# Reading mutations in a minibinder against human Glutaredoxin-3

The target is the thioredoxin domain of human Glutaredoxin-3.

Target sequence: AAGAAEAAVAAVEEVGSAGQFEELLRLKAKSLLVVHFWAPWAPQCAQMNEVMAELAKELPQVSFVKLEAEGVPEVSEKYEISSVPTFLFFKNSQKIDRLDGAHAPELTKKVQRHAS

Starting binder sequence: VDRAGLSRRERRELRARLKLKGRLLIVNLRELIPDFRKARRKGLGPESSPAGDEELIALIQMALEVFREVPSPEFAEAAAEFRRALAEVRQ

Predicted structure:
């Protein structure tokens, strides 16, 4: 029971700076890294955070993080984040895919495809 | 450090964050407002809107507040647009 509770608490990490983001790209280069660019004022982002949390439980080999777009403008500008929610997919420290908008079935499909 | 206790760097960072917030709100609202207008043309009330009229009002008000805090020609144009939309939602 304790082990299962610890696994269920494995939460989506929040990225708070450009330096932290660049370090994550390097540290997670060997696996799929999914980055949710979000904002607290966008209710669709809350919905997609729930979808992402479910995917994180199902696919522990995939790294999921979230980044408040307006809180890290340097990163948001670099990847041309123009709306929220937006998801970026990384492997080998390179962006390999992107999803604009709150499209839960497509997020699930892209994560599953890139995880294999 | 200036009169609000913020350094010059801190003020630049705050303005950059608010400017990005304003731009994100503009794009998101420009996607939501047409959906609201389509629903109203079909005779659908507040309960029929996917985003809900209350949420749309709150987002528009948030954008207008950002535009007042960080004025720009881009934001002034959007402000006029969003004030008109706000009046429509409240009908």
């Amino acid at each position: 029971a304790a082990g299962a509770a610890e696994a269920a608490v494995a939460a989506v990490e929040e990225v708070g700076s450009a330096g932290q983001f660049e370090e994550l790209l390097r540290l997670k280069a060997k696996s799929l890294l999914v980055v949710h660019f979000w904002a607290p004022w966008a209710p669709q982002c809350a919905q997609m955070n729930e979808v992402m949390a479910e995917l994180a439980k199902e696919l522990p080999q995939v790294s999921f993080v979230k980044l408040e777009a307006e809180g890290v403008p340097e990163v948001s500008e670099k990847y041309e984040i123009s709306s929220v929610p937006t998801f970026l997919f990384f492997k080998n420290s390179q962006k390999i895919d992107r999803l604009d908008g709150a499209h839960a079935p497509e997020l699930t499909k892209k994560v599953q495809r890139h995880a294999s | 450090v200036d009169r609000a206790g913020l350094s010059r760097r801190e003020r630049r960072e705050l303005r950059a964050r608010l400017k990005l917030k304003g731009r994100l709100l503009i794009v998101n609202l420009r996607e939501l407002i047409p959906d609201f207008r389509k629903a109203r043309r079909k005779g659908l009330g507040p309960e029929s809107s996917p985003a809900g009229d209350e949420e749309l009002i709150a987002l528009i008000q948030m954008a207008l507040e950002v535009f007042r805090e960080v004025p720009s020609p881009e934001f002034a144009e959007a402000a006029a647009e969003f004030r008109r939309a706000l009046a429509e939602v409240r009908q």

All structures and changes in binding described here come from computation, not measurement.

## 1. K21R

Judged against the reference (the best design so far, here the starting binder), the K21R mutant's predicted hold on the target is neither firmer nor looser. The binder's K21, on helix 1, lies against the target's E70. Arginine keeps that contact and adds a salt bridge, while nearby contacts shift: binder L20 trades target E70 for A69, and binder R17 leaves target P73. A new salt bridge need not bring a net gain, and K21 stays.

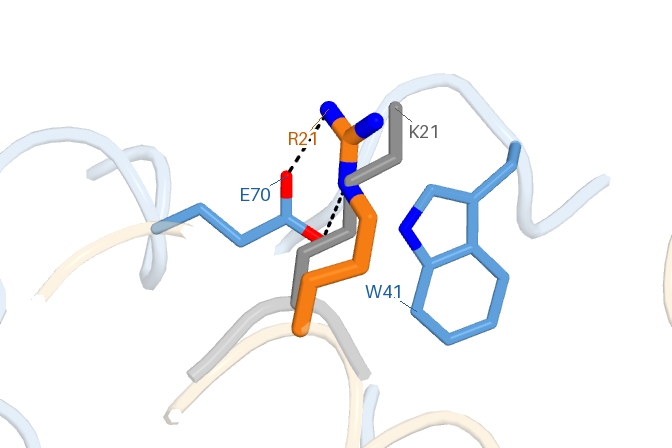
K21R, with the old side chain in gray, the new one in orange, and target residues W41 and E70 in blue. Only one of the repeated predictions is pictured each time, with dashes for its possible hydrogen bonds; the discussion ignores those that don't recur across predictions.

## 2. M62V

The M62V mutant's engagement with the target is predicted to fade. Methionine reaches from helix 2 to W41, in a target loop, whereas valine makes no lasting contact. Both are hydrophobic, so the missing property is probably length. The reference keeps M62.

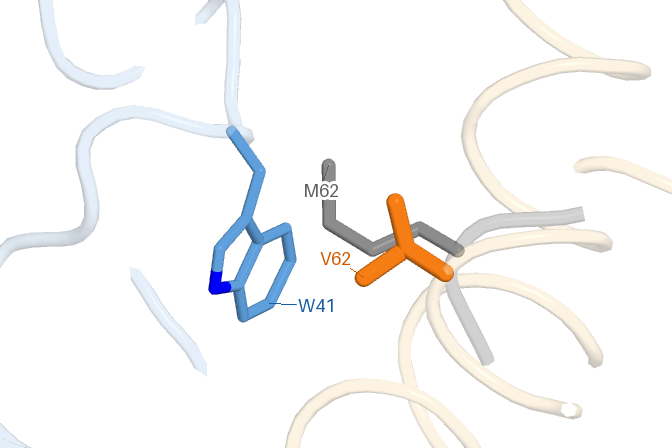
M62V beside the target's W41.

## 3. V89I

V89I is expected to leave the binder about as potent at binding as the reference. Neither side chain at this helix 3 position rests on the target, so the extra carbon appears to offer the interface nothing. The mutation is dropped.

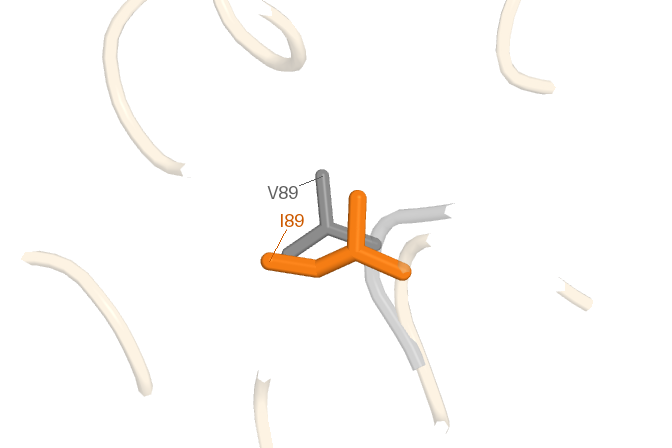
V89I, with no target residue near enough to draw.

## 4. L25Y

Compared with the reference, the L25Y mutant's modelled hold is far looser. Leucine on helix 1 sits against the target's W41; with tyrosine, the binder cannot be placed reliably, leaving no new contacts to inspect. A plausible reading is that the rigid ring and its hydroxyl do not fit where leucine meets the tryptophan. L25 is retained.

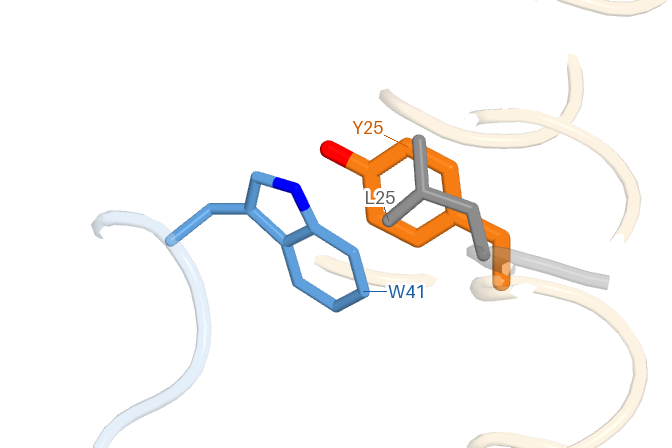
L25Y near the target's W41.

## 5. L20V

The L20V mutant's predicted engagement intensifies. Leucine on helix 1 touches E70 and P73, in a helical part of the target. Valine keeps both and adds the target's E77, while binder K21 forms a salt bridge with target E70. The shorter side chain may let the helix settle more snugly on this surface. This mutant becomes the reference.

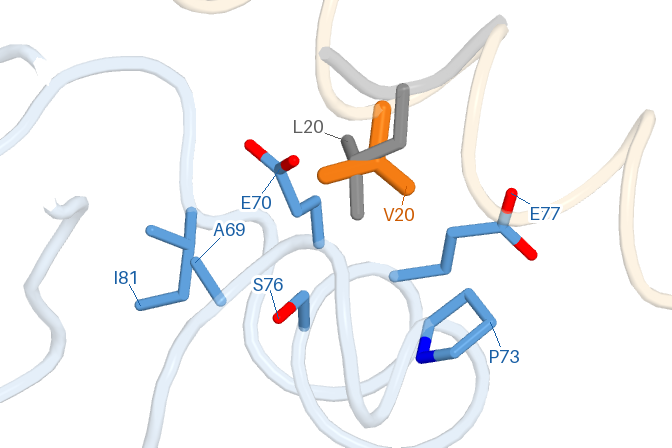
L20V among target residues A69, E70, P73, S76, E77 and I81.

## 6. R17W

R17W is predicted to render the binder far less potent at binding than the reference. Arginine on helix 1 lies along the target's E70, G71 and P73, but the tryptophan mutant yields no trustworthy complex. A broad, stiff indole may be unable to follow a surface that a flexible chain can. R17 stays.

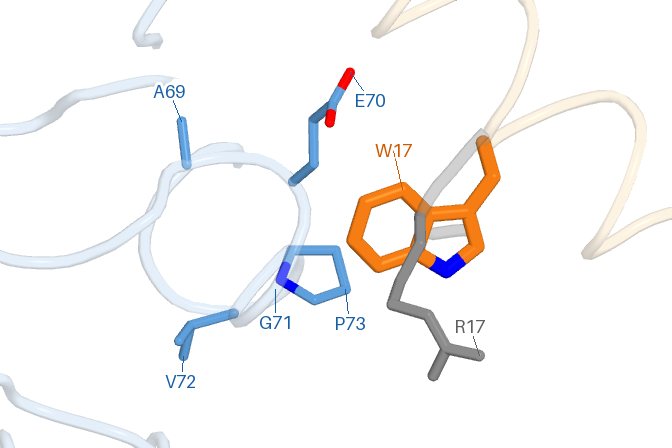
R17W with target residues A69, E70, G71, V72 and P73.

## 7. K21Y

Set against the reference, the K21Y mutant's computed grip is much looser. Lysine touches the target's E70 and pairs with its charge; with tyrosine, the binder's placement becomes uncertain. Since arginine is tolerated here, the lost positive charge, the ring's bulk, or both could be responsible. The reference is unchanged.

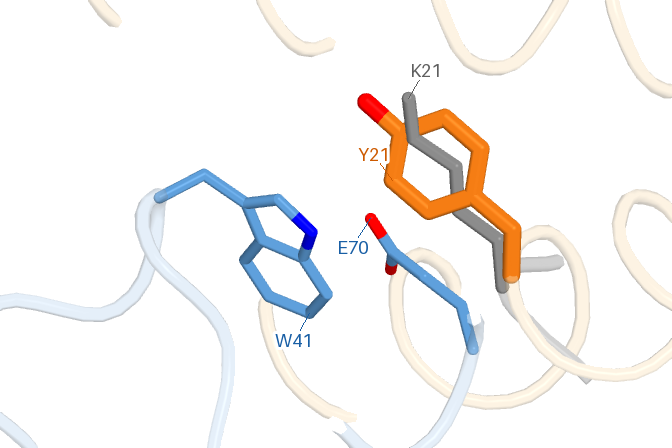
K21Y beside the target's W41 and E70.

## 8. D2S, V20L and K21R

With D2S, V20L and K21R together, engagement is expected to weaken. Binder position 2, in a loop, stays off the target, and R21 preserves the salt bridge to target E70. Leucine at position 20 keeps target P73 but loses valine's contacts with E70 and E77.

The binder's A16 and R17 also leave target P73, and new contacts, including a salt bridge from R17 to target E68, evidently do not compensate. Mutants 1 and 5 point to the returning leucine as the likeliest cause, although D2S is never tested alone. None of these mutations is kept.

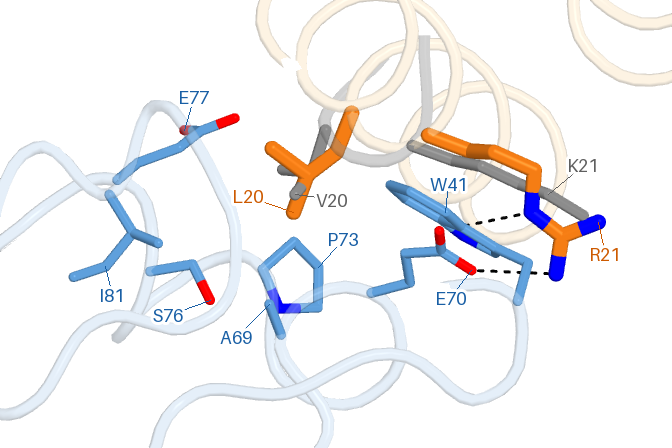
V20L and K21R with target residues W41, A69, E70, P73, S76, E77 and I81.

## 9. F36W, K42A and A80E

F36W, K42A and A80E leave predicted binding potency about equal to that of the reference. The first two lie on helix 1 and the third on helix 3, all without stable target contact before or after. Elsewhere, binder V20 gains the target's A69 and S76 while binder V27 loses its S83, to no evident net effect. The set is discarded.

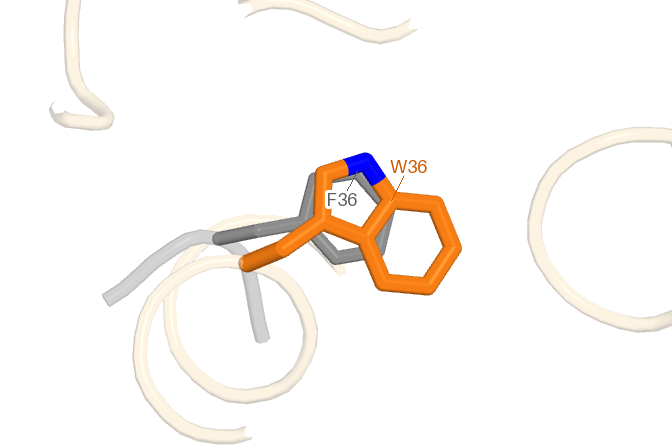
F36W, with no target residue within drawing range.

## 10. L86A

The L86A mutant's modelled hold is no tighter or slacker than that of the reference. Neither residue at this helix 3 position engages the target, which may explain why trimming so much side chain matters little. L86 remains.

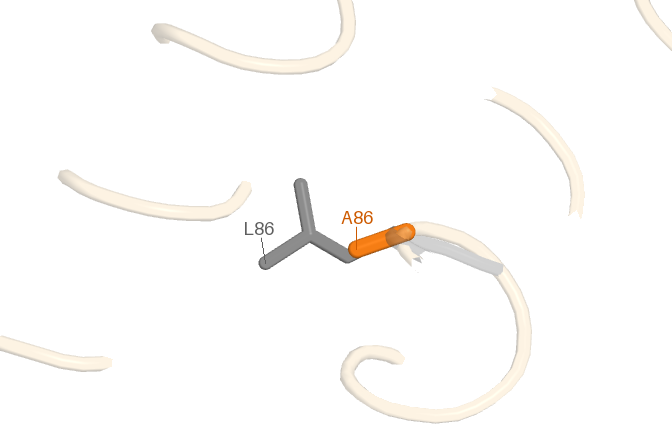
L86A, with no target residue close enough to show.

## 11. K38R, E47S and A85D

With K38R, E47S and A85D, predicted engagement intensifies slightly. These positions lie on helix 1, a loop and helix 3, respectively, and none holds a contact with the target in either form. The contacts do not explain the small gain, and no single mutation can be credited. All three enter the reference.

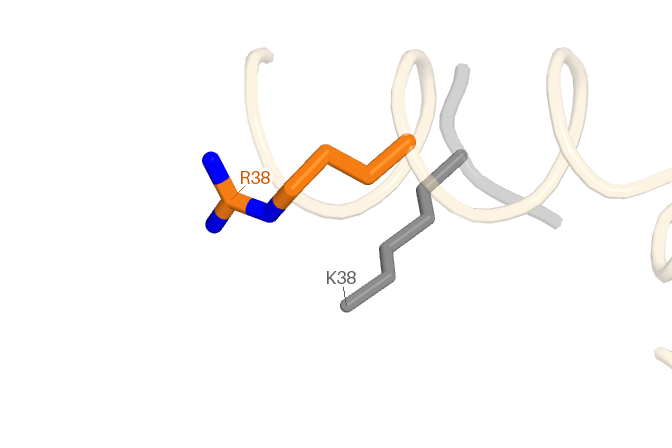
K38R, too far from the target for any target residue to be drawn.

## 12. K21R, L24I and N28T

K21R, L24I and N28T, all on helix 1, are expected to leave the binder about equally potent at binding. R21 forms a salt bridge with target E70 and reaches target W41. I24 keeps leucine's contacts with the target's W41, S82, S83 and V84 but loses I81. T28 only grazes the target's W41 and P43, giving up asparagine's hydrogen bond to the V84 backbone.

Gains may offset losses, or each change may simply be mild. The combination cannot distinguish these readings, and it is not adopted.

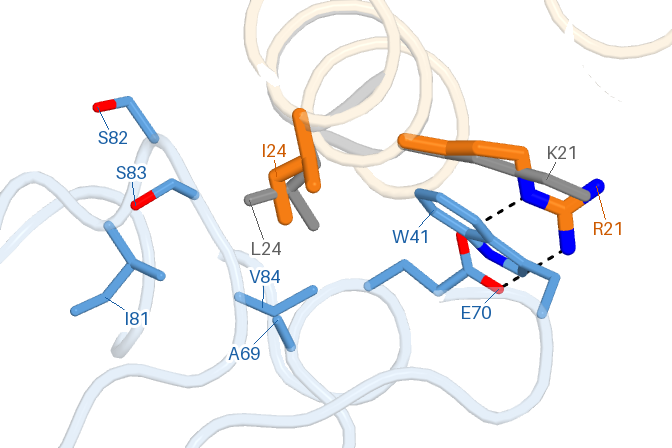
L24I and K21R with target residues W41, A69, E70, I81, S82, S83 and V84.

## 13. L24S, L25I and N28L

Judged against the reference, the mutant carrying L24S, L25I and N28L has a far looser predicted hold. All three original residues touch target W41; L24 also covers the target loop from I81 to V84, and N28 hydrogen-bonds to that loop's backbone. No dependable bound arrangement emerges for the mutant.

Serine removes hydrophobic surface, isoleucine moves a branch toward the backbone, and leucine's side chain cannot hydrogen-bond. Any of these could contribute, and all are left behind.

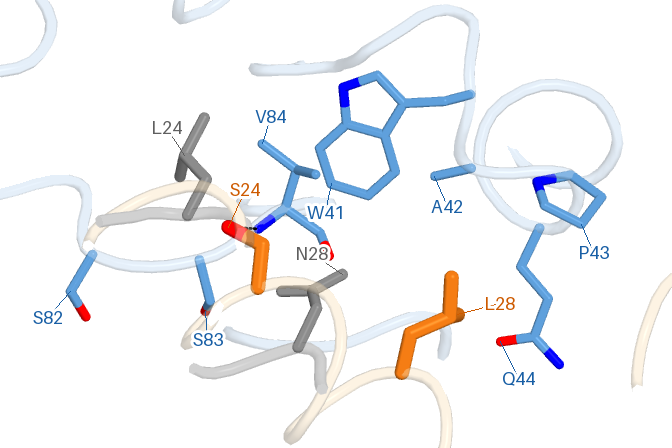
L24S and N28L with target residues W41, A42, P43, Q44, S82, S83 and V84.

## 14. L14E, E55Q and A80E

With L14E, E55Q and A80E, computed engagement remains steady. Binder positions 14 (helix 1) and 80 (helix 3) stay out of regular contact. On helix 2, glutamine brushes the target's P43 where glutamate has no lasting partner, and binder V20 picks up target S76. These additions seem too marginal to matter, and the reference stands.

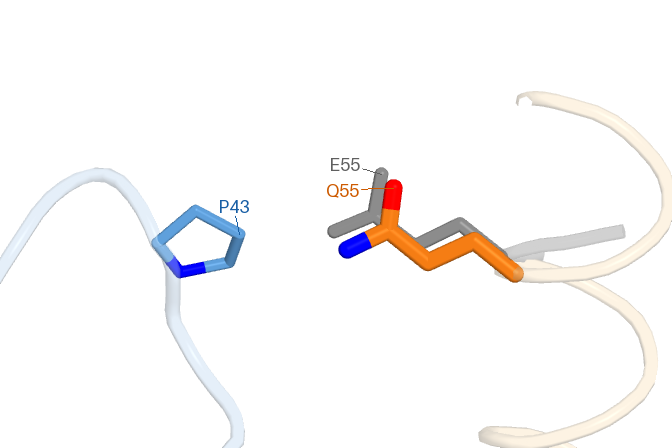
E55Q near the target's P43.

## 15. R17M

R17M is predicted to leave binding potency level with the reference. Methionine keeps arginine's contacts with target E70 and P73 but loses G71. Elsewhere, binder N28, P50 and E55 meet target V84, Q44 and P43, respectively. Positive charge thus appears dispensable at position 17, despite the neighbouring target glutamate. With no gain, R17 stays.

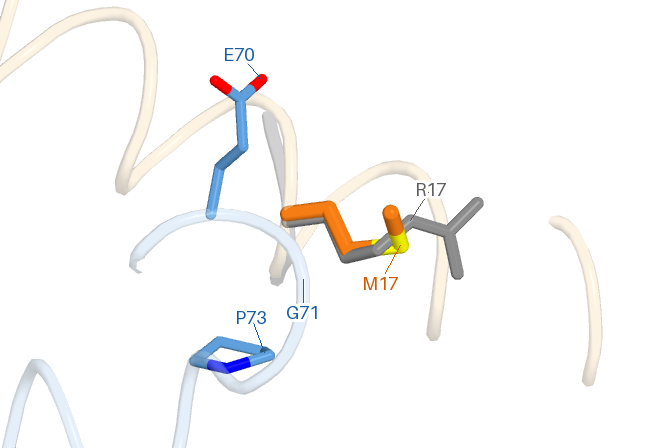
R17M with the target's E70, G71 and P73.

## 16. P50I

Relative to the reference, the P50I mutant's modelled hold is firmer. Proline in this binder loop has no persistent target contact, whereas isoleucine rests on the target's P43 and Q44. Binder L32 and E55 also come against P43. The branched nonpolar side chain probably extends the interface along this target loop, and removing proline's backbone constraint may help. P50I is carried forward.

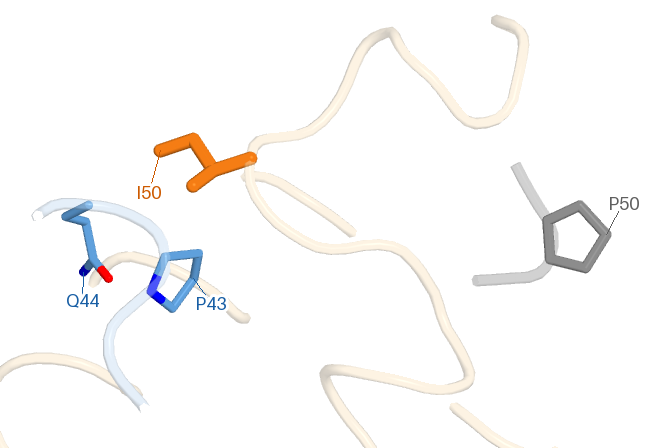
P50I, with the old binder overlaid on the new pose, beside the target's P43 and Q44.

## 17. R3W, V27G and L32Y

With R3W, V27G and L32Y, engagement is predicted to intensify. Binder position 3, in a loop, remains off the interface. On helix 1, glycine only skims the target's S82 and S83, where valine makes full contact, and tyrosine keeps leucine's contact with target P43 but loses Q44. Binder V20 gains target S76, while binder K21 loses its salt bridge to target E70.

These changes, mostly losses, do not explain the improvement or single out one mutation. All three join the reference.

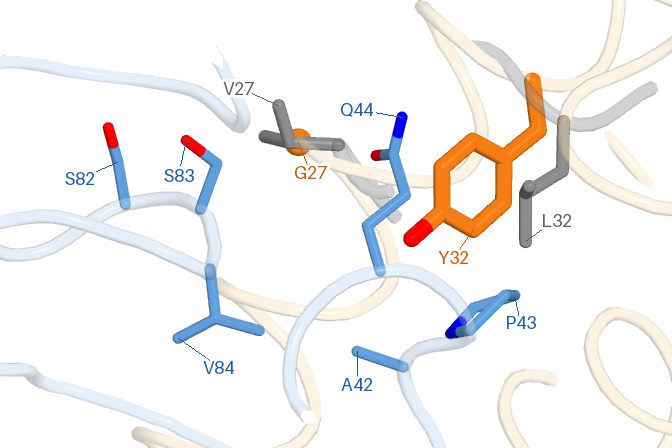
L32Y and V27G with target residues A42, P43, Q44, S82, S83 and V84.

## 18. R17A

R17A is expected to leave the binder about as potent at binding as the reference. Arginine lies against the target's E70 and P73, which alanine scarcely reaches, and binder V20 gains target A69. Together with the methionine and tryptophan mutants, this suggests that position 17 contributes little yet cannot accept a bulky ring. R17 is kept.

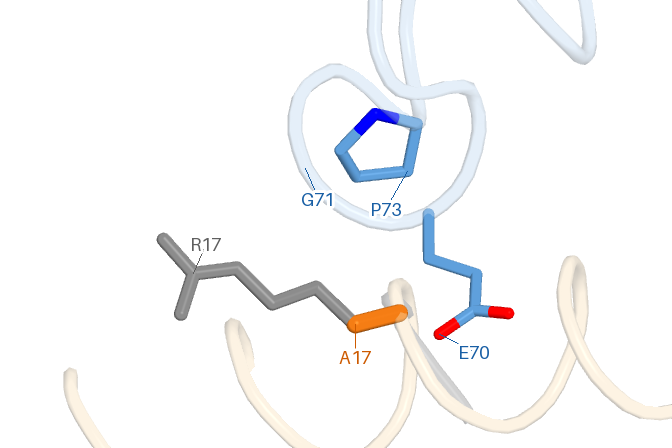
R17A beside the target's E70, G71 and P73.

## What this target wants from a binder

The best design is mutant 17, predicted to bind far better than the start, with a confidently modelled interface. It carries R3W, L20V, V27G, L32Y, K38R, E47S, P50I and A85D.

Final binder sequence: VDWAGLSRRERRELRARLKVKGRLLIGNLREYIPDFRRARRKGLGPSSSIAGDEELIALIQMALEVFREVPSPEFAEAAAEFRRDLAEVRQ

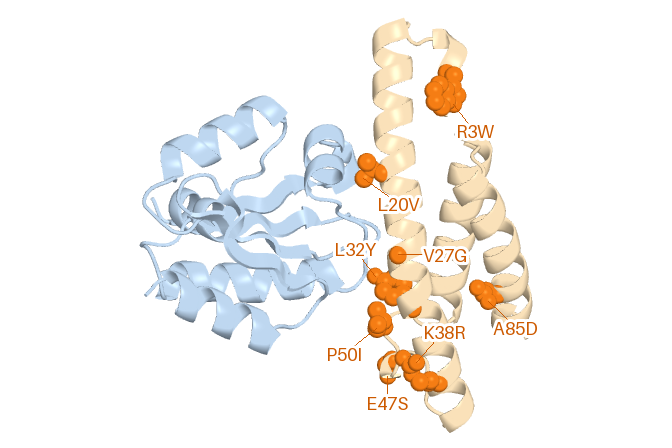
The whole final complex, with the target in pale blue, the binder in pale orange, and side chains that differ from the start as orange spheres.

The predictions favor a largely hydrophobic cradle around the target's W41, built from binder L24, L25, L59 and M62. Position 62 appears to need methionine's reach, and position 25 favors leucine over tyrosine. Binder L24 and N28 also engage the target loop around V84, through nonpolar contact and a backbone hydrogen bond. Neither is varied alone, but isoleucine and threonine there are tolerated alongside K21R.

Against the target's helical patch from E70 to E77, the predictions favor compact valine at binder position 20 and a long, positive side chain at 21, while 17 accepts arginine, methionine or alanine. Beside the target's P43 and Q44, they favor isoleucine over proline at binder position 50. Binder G27 and Y32 are supported only as part of a group.

The changes to avoid, on these predictions, are large aromatic rings at binder positions 17, 21 and 25, a return to leucine at 20, shortening 62, and stripping the hydrophobic side chain at 24 together with the polar one at 28.